User: How can a binder grip a surface where lysines and arginine sit among acidic, aromatic and aliphatic side chains? That is the problem at this site on an alphaproteobacterial protein containing an alkaline proteinase inhibitor/outer membrane lipoprotein Omp19 domain.

The target sequence is: MFADVGAAHAQNYAWRTDVLPSLEGTWVKRGQDCTKDTSLIMIFSAGGYRWRKAPTDWGYARGKYSWQQGATSTAFRLQRFNVESGADFLFTVVGDEMRKFTYASGRLVRFERCPD

The starting nanobody is: QVQLVESGGGVVQTGDSLMLSCTVSGHDISNYDVGWFRQTPRKQREFVAAISDDGTSTIYGNSVKGRFTVSRDNAKNMVYLRMNSLKPEDTAVYFCAVDTNLDILRVPSSAYDYWGQGTQVTVSS

Folding the sequences together gives this model.
């Protein structure tokens, strides 16, 4: 009895605007300082996330999350012109660590929670 | 403001090697994945190679795999493209570009945030 390989995280969770509660907030790339404008920051909220491209330049990714009550991870799908597609990222929260996994590349980047 | 400048282009012969450099100013390159692209007047911009922010992952386009090597020296804020066994079909303007979201090593050029002006490489028969 086995889950589908490569699609094990593609269970039929609804795509929603609500951010996973444990993911919401501000995160810095592992080992960097949340107070420095040279640091890679990600900020998650309803409807998408922002990230620092450069000291005074920010990006924004609109999209939807897919997670169930009590989950520690969420898929994220970027907003597109056409019909719905699969997940672009998997965000996993373990305490004060967040892991960003990119499905298309297999890339994993680790972040740490910033203090409020 | 972030600026990227390519250098090292030129005219070489089939079979030669050439190394391109990309210098980044205005920010720390260690926060960026870096991609190399190339363009001829008659073709869409082609992905060449990419390297992760810490240098531990690299990806190559099928037409250059085995011949080109991408590398980086974060202390010098530089990324390199070593091109071996050059062929006439490698003739193009070569661009470096950075992905600030650290999510994409091989996606279309539209995913890269900052771009250099390009350096011409011409490979003669």
């Amino acid at each position: 009895m086995f889950a589908d390989v490569g699609a094990a995280h593609a269970q039929n969770y609804a795509w929603r605007t609500d951010v996973l509660p444990s993911l919401e907030g501000t995160w810095v790339k592992r080992g960097q300082d949340c107070t420095k404008d040279t640091s890679l920051i990600m900020i998650f909220s309803a409807g998408g996330y922002r990230w620092r491209k450069a000291p005074t330049d920010w990006g924004y990714a609109r999209g939807k999350y897919s997670w169930q009550q009590g989950a520690t991870s969420t898929a994220f799908r970027l907003q597109r012109f056409n019909v719905e597609s699969g997940a672009d990222f998997l965000f996993t929260v373990v305490g004060d660590e967040m892991r960003k996994f990119t499905y298309a590349s297999g890339r994993l980047v680790r972040f740490e929670r910033c203090p409020d | 403001q972030v600026q990227l400048v390519e250098s090292g282009g030129g005219v070489v012969q089939t079979g030669d090697s050439l190394m391109l450099s990309c210098t980044v100013s205005g920010h720390d390159i260690s926060n960026y994945d870096v991609g190399w692209f190339r363009q001829t007047p008659r073709k869409q911009r082609e992905f060449v190679a990419a390297i992760s922010d810490d240098g531990t992952s690299t990806i190559y386009g099928n037409s250059v795999k085995g011949r080109f090597t991408v590398s980086r020296d974060n202390a010098k804020n530089m990324v390199y493209l070593r091109m071996n066994s050059l062929k006439p079909e490698d003739t193009a303007v070569y661009f470096c570009a950075v992905d600030t979201n650290l999510d994409i090593l091989r996606v279309p050029s539209s995913a890269y945030d900052y771009w250099g002006q390009g350096t011409q490489v011409t490979v003669s028969s």

Model: Burying polar groups strips away their water, so a binder has to offer replacement partners while also fitting the shape. All structures and outcomes here are computed from modelled interfaces rather than measured. Numbering runs sequentially along each chain, without an antibody scheme.

User: The first trial is T to V at position 100 in CDR3, where the threonine hydrogen-bonds to target W51 and rests against target K53. What happens?

Model: It gives a large predicted loss, so the starting design remains the running best. Valine still meets K53 but cannot hydrogen-bond to W51. Other packing contacts rearrange, and binder D103 gains a salt bridge to target K100. Since valine and threonine are similar in size, the missing hydroxyl is the likely cause.

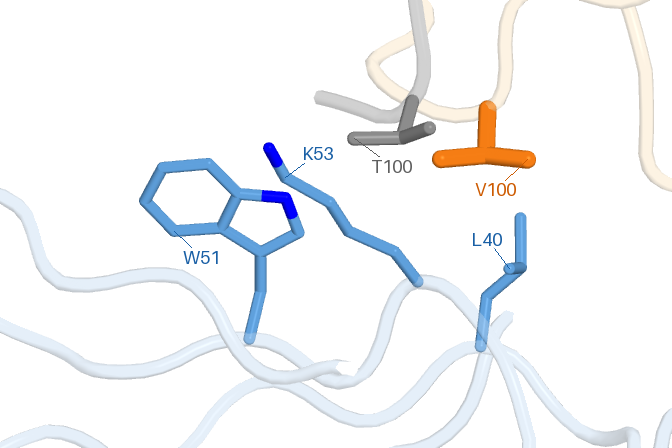
T to V at position 100, with the old side chain gray, the new one orange, and target L40, W51 and K53 blue. Throughout, dashed lines are the polar contacts of just the one model drawn; the discussion ignores those that don't recur across predictions.

User: What about P to D at position 108? This CDR3 proline has no lasting contact with the target.

Model: The modelled interface improves, and D108 joins the running best. The aspartate makes no stable contact either, but binder V2 now meets target A54, and binder L102 meets target R107. The effect may be indirect, through loop shape or added negative charge near a basic site.

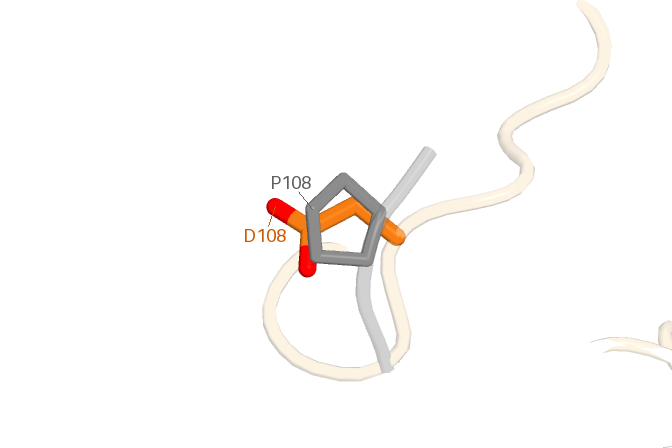
P to D at position 108, with the old binder laid onto the new pose and no target residue near enough to draw.

User: D113 in CDR3 lies against target K53 and forms a salt bridge with it. How does D to K at position 113 fare?

Model: It is strongly disfavored by the calculation and is dropped. The lysine pairs with target D57 instead, while the binder loses hydrogen bonds to target W51 and K100 and the contact between its V2 and target A54. Switching charge partners probably pulls the loop out of register.

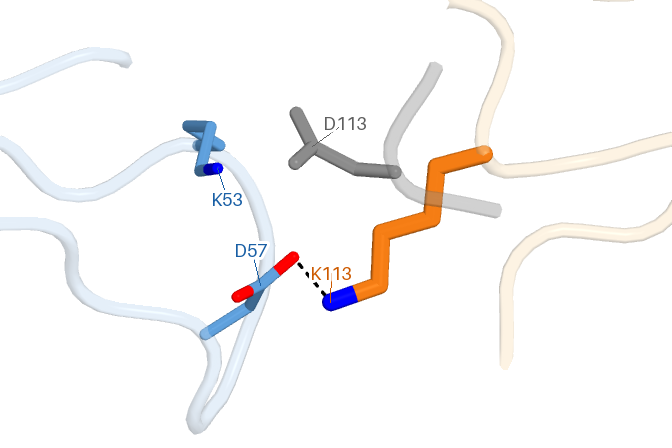
D to K at position 113, beside target K53 and D57.

User: Its neighbor Y114 sits against target K53 and A54 and hydrogen-bonds to target D57. What does Y to D at position 114 do?

Model: That is expected to reduce affinity sharply, so tyrosine stays. The variant cannot be placed reliably on the target. Plausibly, it suffers from losing the ring and bringing a negative charge near D57.

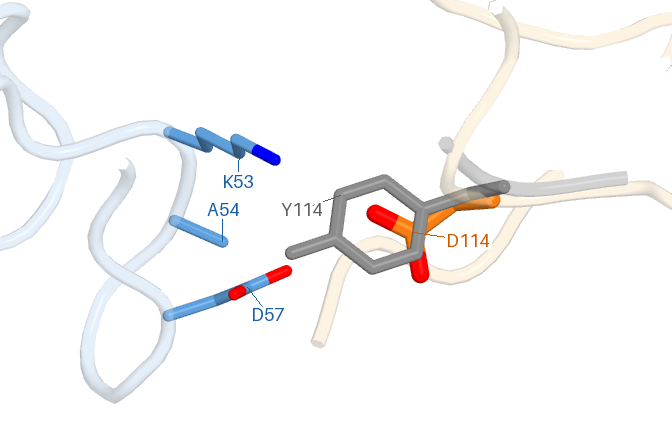
Y to D at position 114, with target K53, A54 and D57.

User: And I to F at position 104, where the CDR3 isoleucine touches target S105?

Model: The modelled interface deteriorates greatly, and isoleucine is retained. Phenylalanine also touches S105, so the contacts do not explain the result.

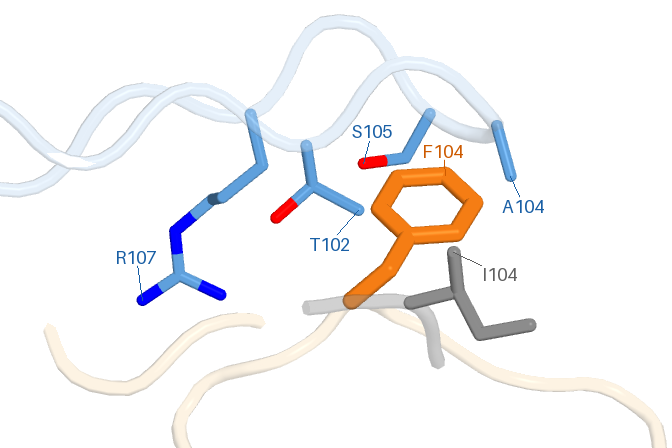
I to F at position 104, among target T102, A104, S105 and R107.

User: N101 in CDR3 leans on target W51 and makes a backbone hydrogen bond to target K100. What comes of N to K at position 101?

Model: It brings a predicted gain, and K101 is carried forward. Both contacts persist and no new one appears, leaving the reason uncertain. Lysine's long hydrocarbon stem may cover the tryptophan ring better.

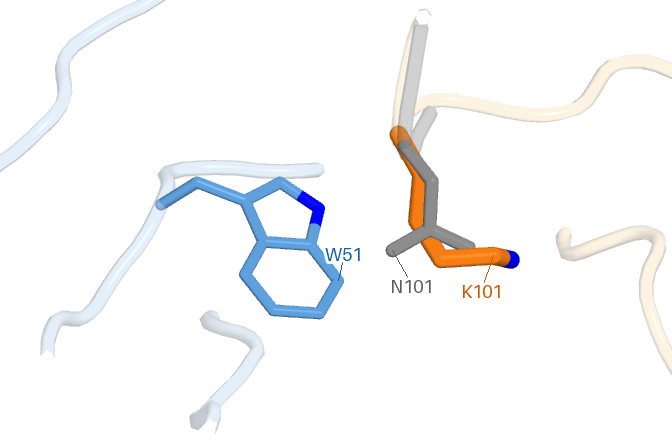
N to K at position 101, next to target W51.

User: Suppose the edit is Y to R at position 114, replacing the tyrosine that contacts target K53, A54 and D57?

Model: This is expected to hurt badly, and the running best stands. Arginine forms a salt bridge with D57 but gives up the packing against K53 and A54. With both charges disfavored here, the aromatic ring's fit seems to be what matters.

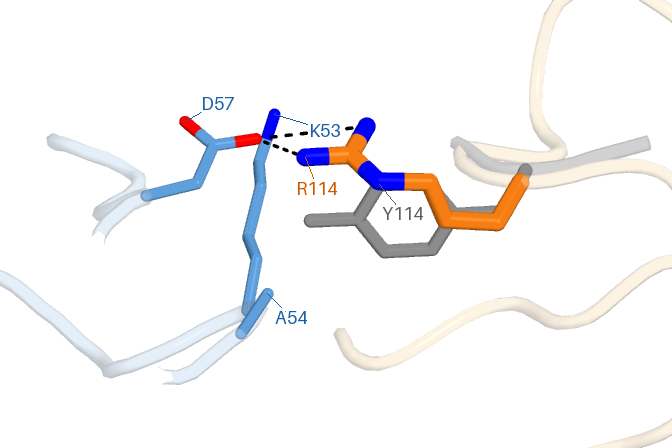
Y to R at position 114, with target K53, A54 and D57.

User: In CDR2, S52 only grazes target R107. What is the result of S to Q at position 52?

Model: Predicted affinity is essentially unchanged, so serine stays. Glutamine reaches far enough to lie against R107, but that contact may only repay the cost of ordering a flexible side chain.

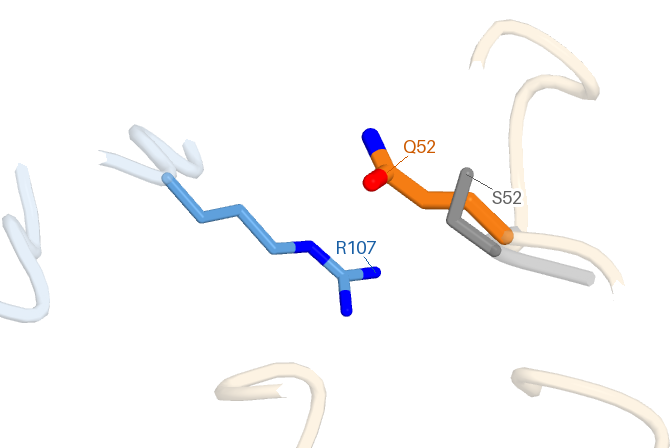
S to Q at position 52, near target R107.

User: Next door, binder D53 forms salt bridges with target K29 and R107. How about D to V at position 53?

Model: The calculation disfavors it, and it is not kept. Valine merely brushes R107, both salt bridges vanish, and binder S30 loses its backbone hydrogen bond to K29. These basic residues apparently need a charged partner.

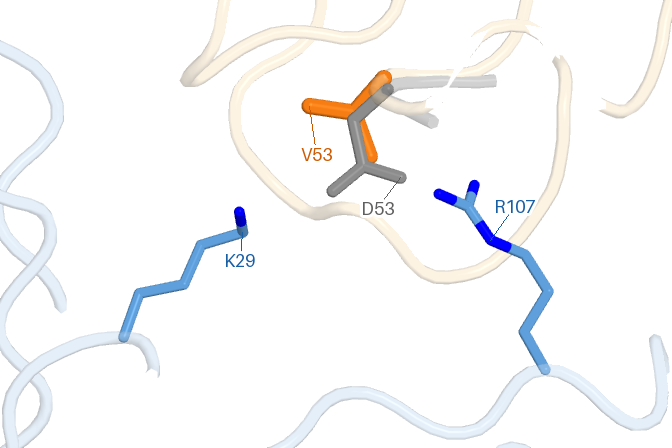
D to V at position 53, facing target K29 and R107.

User: What follows from K to V at position 101, given the lysine's packing with target W51 and backbone hydrogen bond to target K100?

Model: A large predicted loss follows, so lysine remains. Valine keeps both contacts, which therefore offer no explanation. A short, branched side chain might cover W51 less well or strain the loop more than lysine or asparagine does.

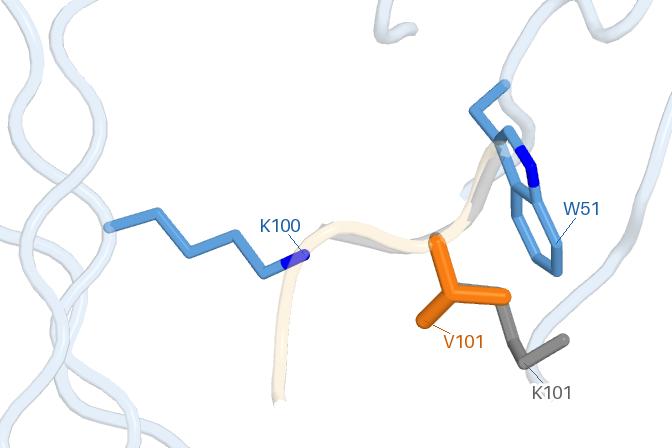
K to V at position 101, with target W51 and K100.

User: D33 in CDR1 has a salt bridge to target R107. Where does D to I at position 33 lead?

Model: It is expected to reduce affinity and is set aside. Isoleucine finds no consistent partner. Binder D54 takes up a salt bridge with R107, but that seems an incomplete substitute for the one from position 33.

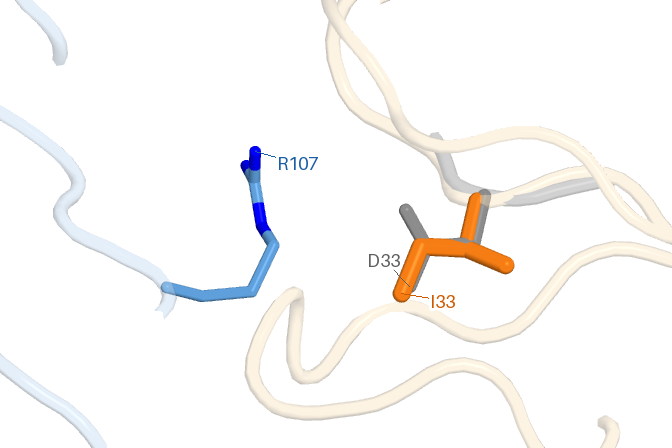
D to I at position 33, near target R107.

User: Binder T100 still hydrogen-bonds to target W51 and touches target K53. What about T to S at position 100?

Model: This edit is expected to enhance affinity, and S100 enters the running best. Serine preserves both contacts, and binder Y32 now settles against K53. Taken with the valine trial, this suggests that the hydroxyl does the work, while removing the methyl group lets a neighbor come closer.

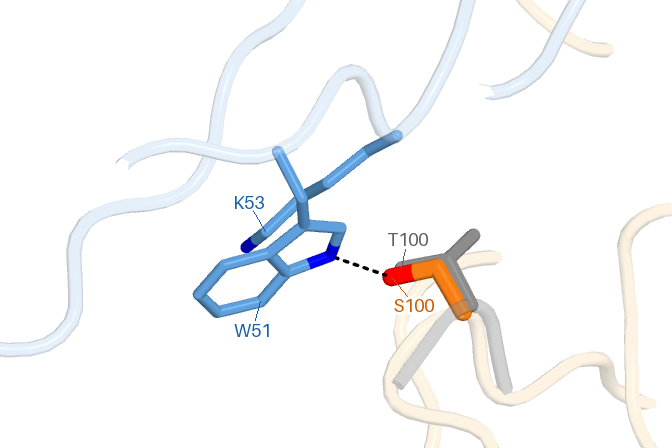
T to S at position 100, beside target W51 and K53.

User: L102 in CDR3 nestles against target L40 and V109. How does L to Y at position 102 turn out?

Model: It is heavily disfavored by the calculation, so leucine is kept. No dependable bound arrangement emerges from which to read contacts. Tyrosine may be too large or too polar for this small hydrophobic patch.

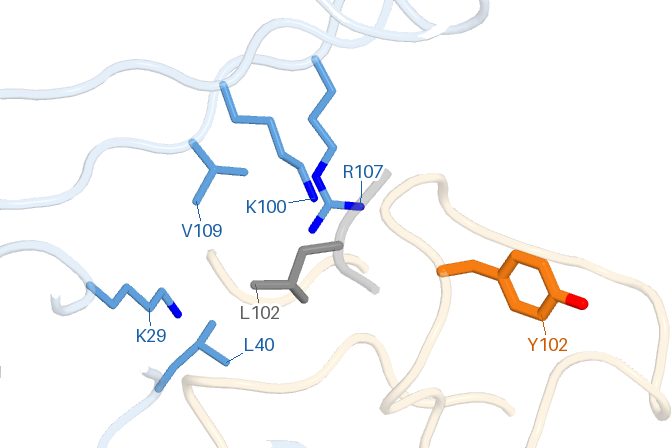
L to Y at position 102, with the variant laid onto the earlier design's pose among target K29, L40, K100, R107 and V109.

User: Take D to E at position 53, where the aspartate pairs with target K29 and R107. What is predicted?

Model: The modelled interface holds about level, and aspartate stays. Glutamate keeps both salt bridges. It and binder L102 gain packing against K29, while binder S30 loses its backbone hydrogen bond there. Charge appears to count for more than length at this position.

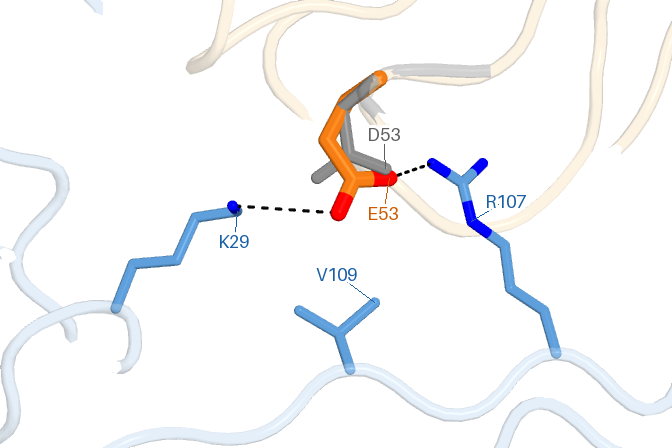
D to E at position 53, with target K29, R107 and V109.

User: And S to E at position 52, replacing the serine that skims target R107?

Model: The calculation is about neutral, leaving the running best as it is. Glutamate lies along R107 and forms a salt bridge, while binder I104 loses contact with target A104. Binder D33 and D53 already pair with that arginine, so another acid may add little.

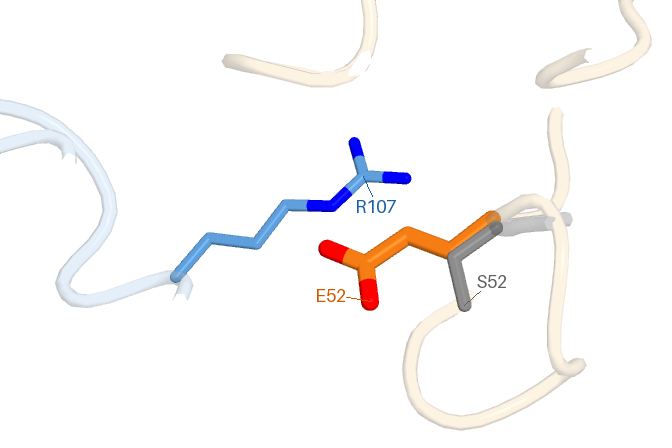
S to E at position 52, near target R107.

User: What does D to T at position 33 do, where the aspartate bridges to target R107?

Model: The predicted loss is large, and D33 is retained. How the variant would sit on the target is uncertain. Neither threonine nor isoleucine carries a charge, which points to the carboxylate as the useful feature, though it does not explain why threonine fares worse.

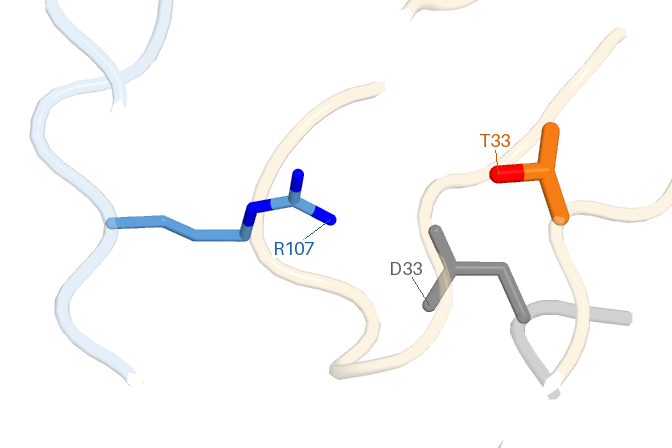
D to T at position 33, with target R107.

User: D103 in CDR3 contacts target F89 and T102, with a backbone hydrogen bond to target S105. How does D to W at position 103 compare?

Model: The modelled interface deteriorates severely, so the edit is discarded. Tryptophan keeps the F89 and S105 contacts and trades T102 for target L78. Binder D28 and N31 gain hydrogen bonds to target Q32 and K29, respectively. However, binder S100 loses its bond to target W51, binder D53 its bridge to target K29, and binder V2 its contact with target A54. The bulky ring probably shifts the whole nanobody.

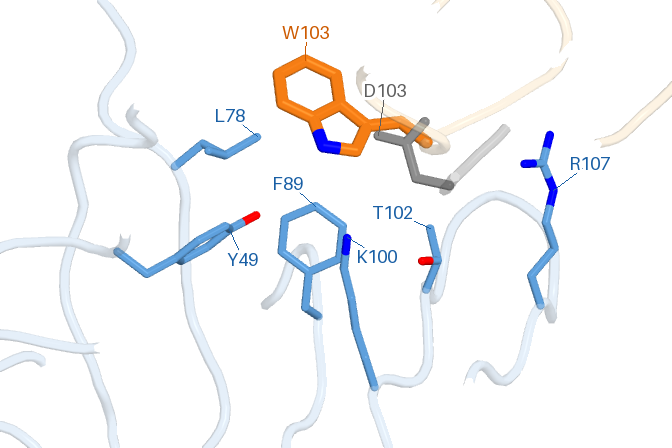
D to W at position 103, among target Y49, L78, F89, K100, T102 and R107.

User: What about S to G at position 100, where serine hydrogen-bonds to target W51 and rests on target K53?

Model: It is expected to hurt a great deal, and serine stays. Glycine scarcely reaches either residue, and binder I104 slips away from target A104. Like valine, glycine lacks a hydroxyl, so smallness alone is unlikely to explain serine's advantage. Added loop flexibility may also contribute.

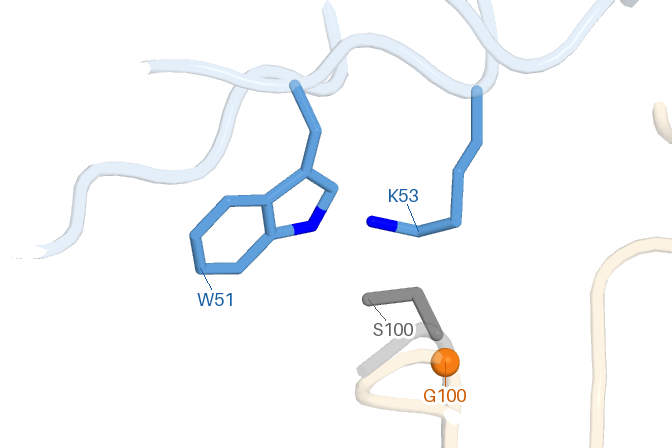
S to G at position 100, beside target W51 and K53.

User: Which design is best overall?

Model: It combines P to D at position 108, N to K at position 101 and T to S at position 100, for a large predicted gain over the start and a confidently modelled interface.

Its sequence is: QVQLVESGGGVVQTGDSLMLSCTVSGHDISNYDVGWFRQTPRKQREFVAAISDDGTSTIYGNSVKGRFTVSRDNAKNMVYLRMNSLKPEDTAVYFCAVDSKLDILRVDSSAYDYWGQGTQVTVSS

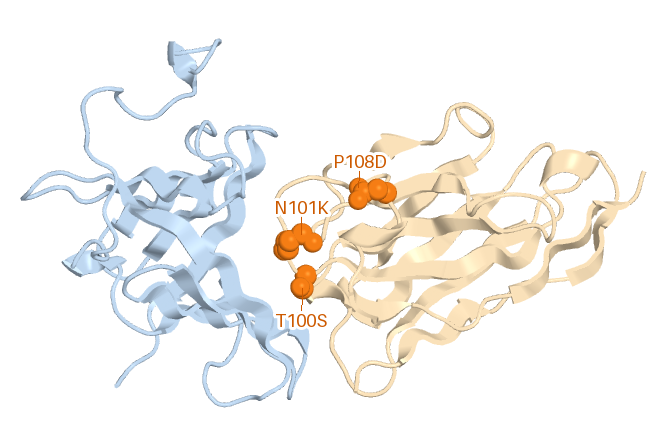
The whole final complex, with the target pale blue, the binder pale orange and the side chains that differ from the start as orange spheres.

User: So what does this target want from a binder?

Model: The predictions favor acids facing its basic residues: binder D33 toward target R107, D or E at binder position 53 toward target K29 and R107, and binder D113 toward target K53. Around target W51, they favor a small hydroxyl side chain at binder position 100, with serine ahead of threonine, and lysine at binder position 101.

They also favor closely fitted packing, with binder L102 on target L40 and V109, and binder Y114 across target K53 and A54 while hydrogen-bonding to target D57. Away from direct contact, aspartate is preferred to proline at binder position 108.

In the binder, the calculation argues against removing those acids, losing the hydroxyl at 100, placing valine at 101, exchanging the ring at 114 for a charge, or putting large aromatics at 102, 103 or 104. Extra contacts from position 52 bring no clear predicted benefit, and new salt bridges are disfavored where they come at the expense of the existing fit.